The target is an OB domain-containing protein with this sequence: MTNPSHYSKRKISDINPANDFKVKVMGIVVDKKDDTLVIDDGSAKLQVFADLPNIIDTISLNQLVRVFGSVMPVDNGFELKADILQDLSDLNVNLYKKVDELYNKMGV

The starting design is a 78-residue minibinder: SEYLEEDALELIEGGATMQQLVQFGNVAFKGKKSVKDKLEAFQSIVKILIKKVKDKEKKKKLKDLYNFLEKKIKEEEQ

Predicted structure:
Amino acid sequence: MTNPSHYSKRKISDINPANDFKVKVMGIVVDKKDDTLVIDDGSAKLQVFADLPNIIDTISLNQLVRVFGSVMPVDNGFELKADILQDLSDLNVNLYKKVDELYNKMGV
Amino acid sequence: SEYLEEDALELIEGGATMQQLVQFGNVAFKGKKSVKDKLEAFQSIVKILIKKVKDKEKKKKLKDLYNFLEKKIKEEEQ
């Protein structure tokens, strides 16, 4: 059995649910409902279940987050269960601006 | 173990709280037989990170985490 204690860094589009079971992803929160987030890293969108009440309440739309999570198979793909959800809003304001510029370029 | 160091460092650099770092240890060392073994394994990683991290405030946070883990290990010995 592989060591389950490390997280592979992935673009969302590169996650392979057959081989990836713990991943770390970074993306912008594009939807927030109850204990669920949808994040977008420019390659794809990913639904994240985050039963982490002290953290999820501090997360807003359009914030940059990093998720350390377990890949969960579902009928038509996969979702992510957050083990750790980290708000990166204090890390780099210029990074937020760059991500906003990318979204504007894509015509969203 | 070097992957665990990288993950812990990314958490610290992103501003993780003490509770988030403890939760990381609980997840990362889930295969250990006891809570004490989990705490000791995580503390050994923290000790390595103290040597690697150059930023003074992050280093202090790691030293605080080391001391917190030491208290919890002693509580498990009761």

Every structure and binding outcome described here comes from computational prediction, and none has been measured.

## Leucine at position 13

What does E13L, in the binder's first helix, do? It is predicted to weaken binding, so the starting design stays. The mutation trades a charged side chain for a hydrophobic one, but neither version can be placed reliably on the target, so contacts cannot explain the result.

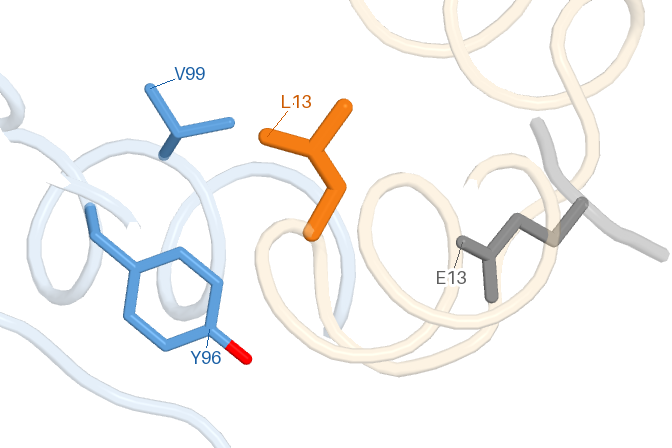
E13L is shown near target Y96 and V99, with the old binder laid onto the new pose, the old side chain in gray, the new one in orange and target residues in blue. Each close-up shows one of several predicted models, with close polar atoms joined by dashes; the text counts only contacts that most of the models share.

## Aspartate at position 10

How does E10D, a shorter acid in the same helix, fare? Predicted affinity is lower, and the mutation is set aside. The charge is unchanged, and with the binding mode still uncertain, no particular contact can be blamed.

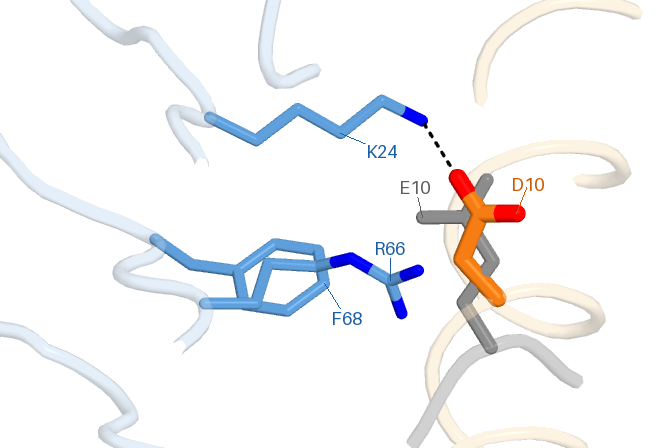
E10D is shown with target K24, R66 and F68.

## Positions 4, 10, 27 and 32

What if E10D comes together with L4V, V27I and K32E? This variant is a better predicted binder and becomes the best design so far, carrying all four mutations forward.

Unlike the starting design, it has a well-defined place on the target. In the binder's first helix, V4 rests against target P4, while D10 forms a salt bridge with target K24 and a backbone hydrogen bond with target R66. Binder I27, in the second helix, lies against target D83, and binder E32, in the following loop, hydrogen-bonds to target T2.

An acid suits the positive charges of lysine and arginine, yet E10D alone is disfavored. Its value may depend on the other mutations, and none of the four can take individual credit.

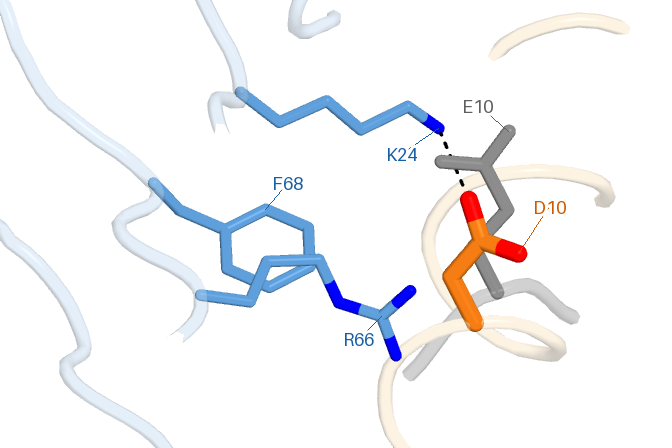
E10D is shown with target K24, R66 and F68, with the old binder laid onto the new pose.

## Asparagine at position 2

Does E2N, near the binder's N-terminus, make a difference? Predicted affinity is about the same, and the mutation is not kept. Neither side chain holds a consistent contact with the target, which may be why losing the charge matters little. Elsewhere, binder F24 picks up a contact with target I84, to no evident benefit.

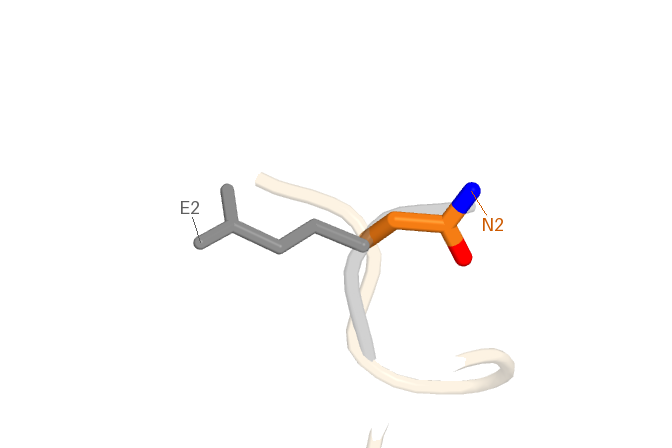
E2N is shown with no target residue close enough to draw.

## Glutamine at position 28

What happens with A28Q in the second helix? The calculation strongly disfavors it. The backbone of binder A28 hydrogen-bonds to the backbone of target S5, whereas the glutamine variant has no dependable placement. Such a bond brings the two chains close, probably leaving little room for a longer side chain.

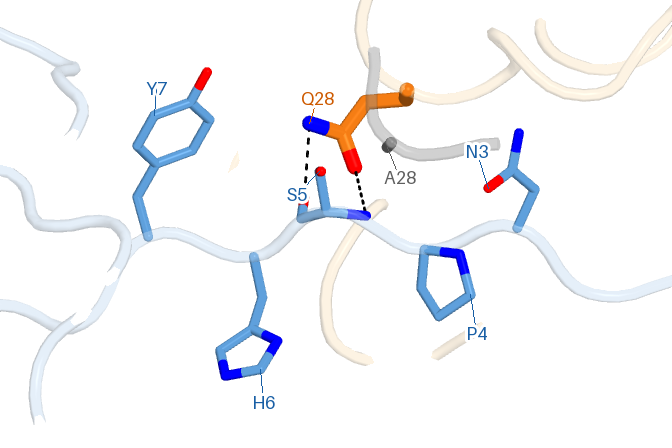
A28Q is shown beside target N3, P4, S5, H6 and Y7.

## Position 13 in a new background

How does E13L behave in the best design so far? It is predicted to weaken binding greatly. Binder E13 only grazes target L91, yet with leucine the whole binding mode becomes uncertain. That faint contact does not explain so large an effect, but glutamate is preferred in both backgrounds and stays.

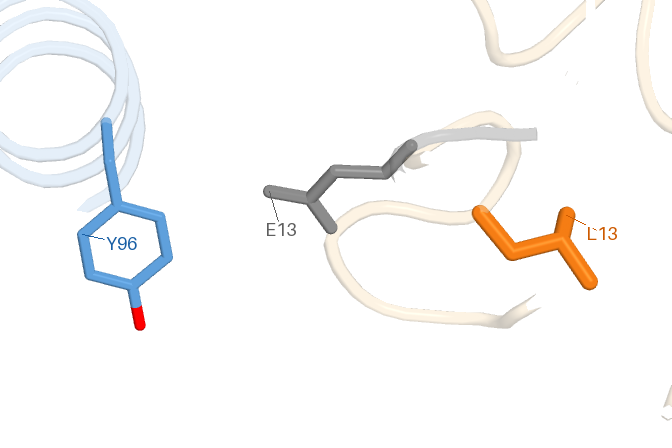
E13L is shown near target Y96, with the variant laid onto the earlier pose.

## Leucine at position 7

What is the effect of D7L in the first helix? Predicted affinity is much lower. Binder D7 sits against target H6 and Y7, hydrogen-bonds to the backbone of that tyrosine and forms a salt bridge with target K24. Leucine is similar in shape but its side chain can make neither polar interaction, a likely reason the variant no longer docks convincingly.

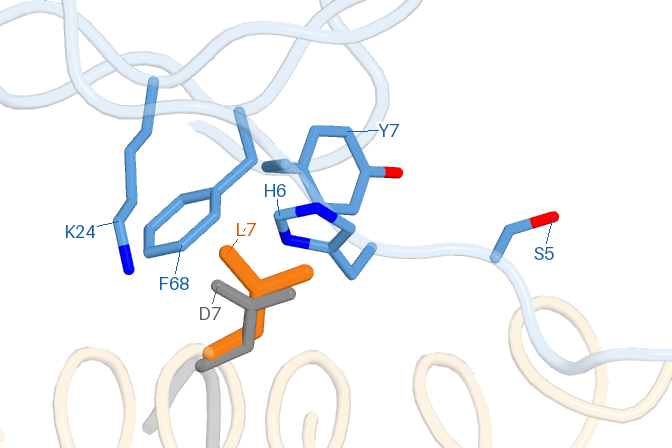
D7L is overlaid on the earlier pose beside target H6, Y7, K24 and F68.

## Asparagine at position 32

What does E32N do in the loop after the second helix? It gives a poorer predicted binder, so glutamate stays. Binder E32 hydrogen-bonds to target T2, while N32 finds no lasting partner. The shorter, neutral side chain may be unable to reach the threonine or hold it as well.

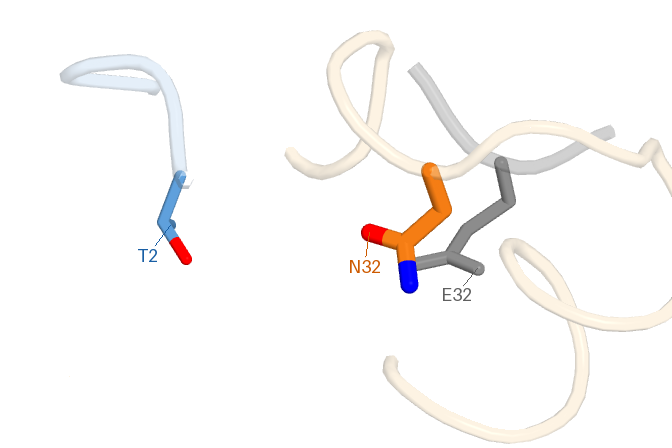
E32N is shown with target T2.

## Tryptophan at position 7

How does a large aromatic side chain fare, with D7W? The mutation is predicted to weaken binding sharply, and the binder's position becomes unclear. Tryptophan cannot reproduce the aspartate's salt bridge to target K24 and may crowd target H6 and Y7. Together with D7L, this suggests that hydrophobic surface is a poor substitute for a small acid here.

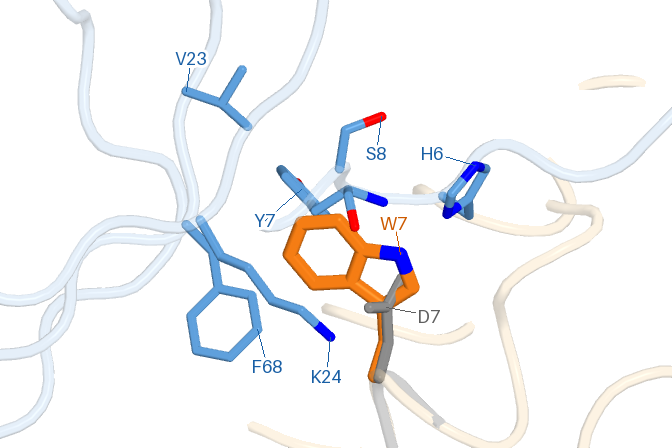
D7W is overlaid on the earlier pose beside target H6, Y7, K24 and F68.

## Positions 3, 7, 28 and 32

What comes of combining Y3F, D7K, A28L and E32A? The set is heavily disfavored by the calculation and is dropped.

In the best design so far, binder Y3 leans on target H6, and binder D7, A28 and E32 bond to target K24, S5 and T2, respectively. The variant has no reliable binding mode. Lysine at position 7 could repel target K24, leucine could crowd the backbone pairing, and alanine lacks a hydrogen-bonding side chain, but their effects cannot be separated.

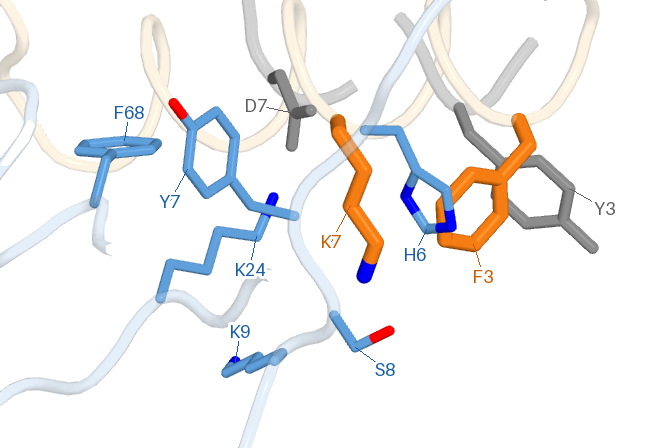
D7K and Y3F are overlaid on the earlier pose near target H6, Y7, K9, K24 and F68.

## Valine at position 29

What about F29V in the second helix? This variant is a much poorer predicted binder. Binder F29 packs against target P4, and with valine the arrangement of the complex is uncertain. Aromatic rings pair well with proline rings, and valine is probably too short to do the same job. It is also less suited to a helix.

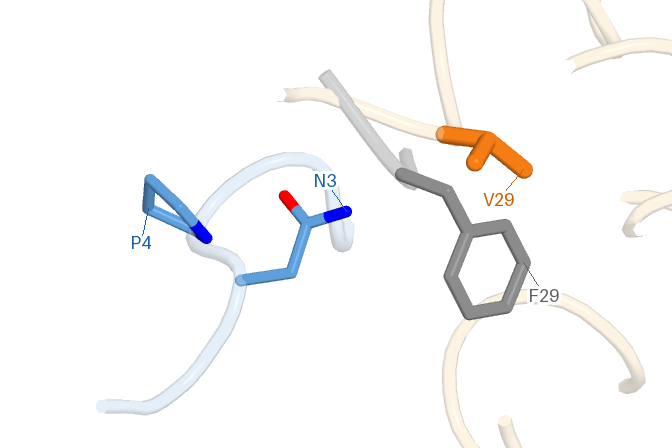
F29V is shown with target N3 and P4.

## Lysine at position 23

How does Q23K, earlier in the second helix, compare? It is predicted to strengthen binding greatly and is carried forward in the best design so far.

Both glutamine and lysine hydrogen-bond to the backbone of target D83, so the contacts alone do not explain the gain. Plausibly, lysine's charged amine makes a better donor while also complementing that aspartate's negative charge, although no salt bridge is seen.

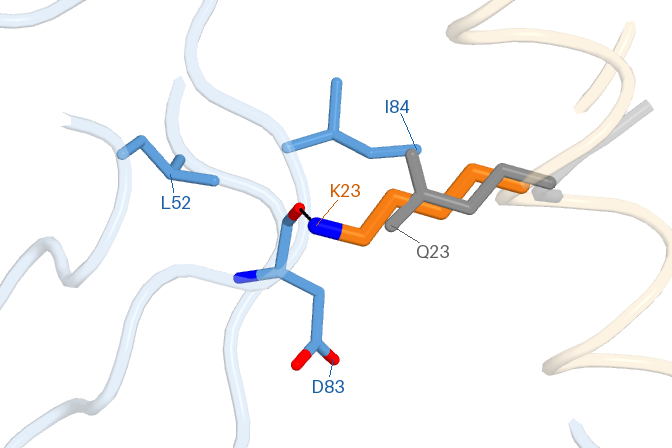
Q23K is shown with target L52, D83 and I84.

## Positions 2, 10, 27 and 28

What do E2N, D10E, I27K and A28M do together? Predicted affinity falls steeply, and none is kept.

In the best design so far, binder E2 now contacts target H6, and binder D10 engages target K24 and R66. Binder I27 rests on target D83 and, like its neighbor A28, makes a backbone hydrogen bond with target S5. The variant cannot be placed with confidence. Crowding by methionine would fit the other results at position 28, but any of the four mutations could contribute.

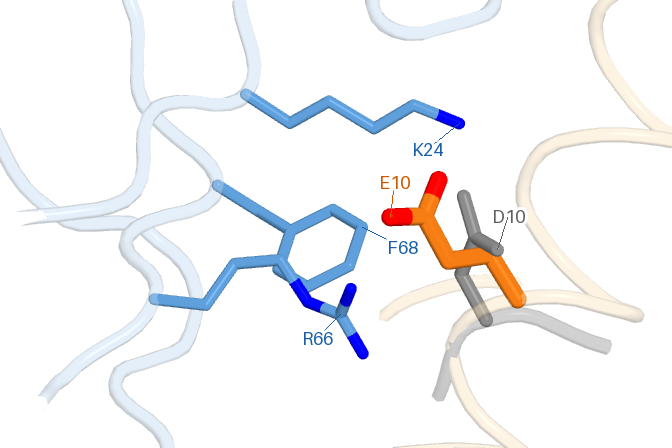
D10E is overlaid on the earlier pose beside target K24, R66 and F68.

## Position 28 in a new background

How does A28Q fare with binder K23 in place? It is again predicted to weaken binding greatly, so alanine stays.

This time the complex is well defined. Binder Q28 presses against target S5 and hydrogen-bonds to its backbone, replacing alanine's backbone-to-backbone bond. Elsewhere, binder D7 gains a hydrogen bond to target H6 and binder F24 meets target I84, while binder E32 loses its packing against target M1. The added contacts apparently do not make up for disturbing the fit along the target's N-terminal segment.

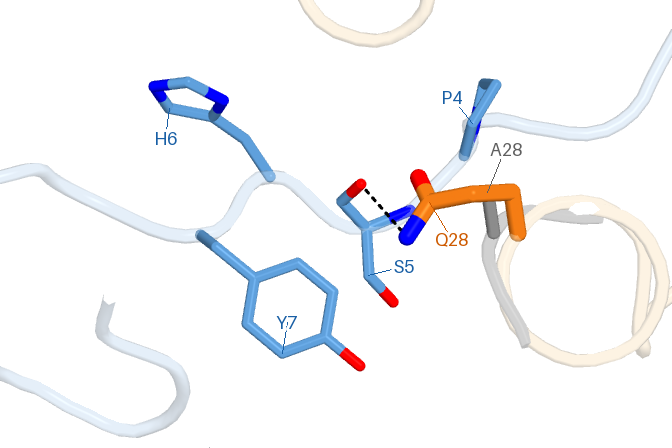
A28Q is shown with target P4, S5, H6 and Y7.

## Position 29 in a new background

And what does F29V do alongside binder K23? Predicted affinity is once more far lower, and phenylalanine is retained. Its contact with target P4 again gives way to an uncertain binding mode, supporting the idea that the ring helps anchor this part of the target.

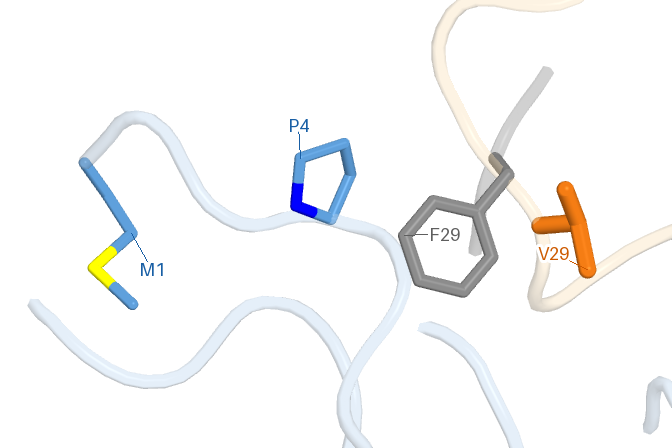
F29V is shown with target M1 and P4.

## Proline at position 3

What happens with Y3P at the start of the first helix? The calculation favors it, and the variant becomes the best design so far.

In the preceding design, binder Y3 only brushes target H6, whereas proline sits against it. Proline disrupts the middle of a helix but is often comfortable in the first turn, where no backbone NH is needed for helical hydrogen bonding. It may steady the helix start while offering the histidine a compact surface.

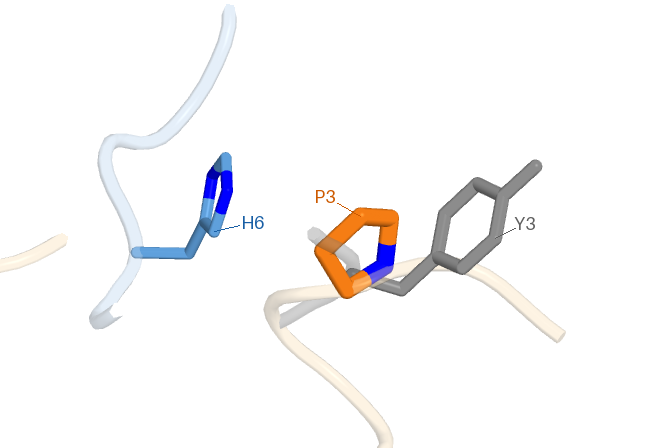
Y3P is shown with target H6.

## Positions 6, 10, 32 and 41

How does the combination of E6D, D10N, E32D and A41F fare? It makes a far poorer predicted binder and is not kept.

Beforehand, binder E6 makes only glancing contact with target K24, as does binder A41, in the third helix, with target M1. Binder D10 forms its salt bridge with target K24 and lies against target R66, while binder E32 rests on target M1 and hydrogen-bonds to target T2. Afterward, the binder has no clear placement. Neutralizing position 10, shortening position 32 or adding bulk at position 41 could each matter, but this variant isolates none of them.

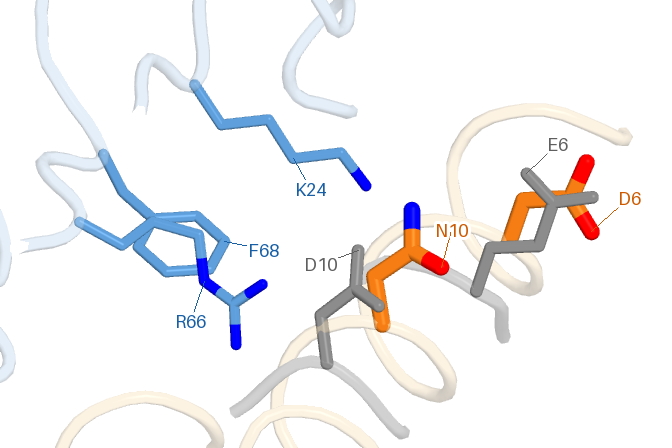
D10N and E6D are overlaid on the earlier pose beside target K24, R66 and F68.

## What this target wants from a binder

The best design overall carries Y3P, L4V, E10D, Q23K, V27I and K32E, and its predicted affinity is far higher than that of the starting design.

Its sequence is: SEPVEEDALDLIEGGATMQQLVKFGNIAFKGEKSVKDKLEAFQSIVKILIKKVKDKEKKKKLKDLYNFLEKKIKEEEQ

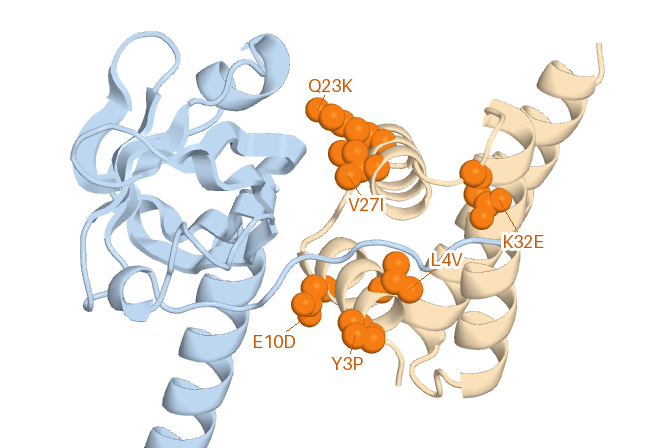
The final complex is shown with the target in pale blue, the binder in pale orange and the side chains that differ from the start as orange spheres.

The predictions favor a binder with short acids at positions 7 and 10, facing target K24 and reaching target Y7 and R66, respectively. The evidence is clearest at position 7, since aspartate at 10 is favored only in combination with other mutations. On the second helix, they strongly favor lysine over glutamine at position 23, beside target D83.

Along the target's N-terminal segment, the calculation prefers a close fit: proline at binder position 3 against target H6, a small alanine at 28 for backbone pairing with target S5, an aromatic ring at 29 against target P4, and a glutamate at 32 long enough to reach target T2.

Binder V4 and I27 add packing, though neither is tested alone. The modelled interface also includes positions that are never mutated: binder L11 against target F68 and I84, binder F24 against target Y7, and binder G14 and Q20 hydrogen-bonded to target Q86 and L85, respectively.

The predictions argue against hydrophobic replacements at binder positions 7 and 13, a longer side chain at 28, a small one at 29 and a short, neutral one at 32.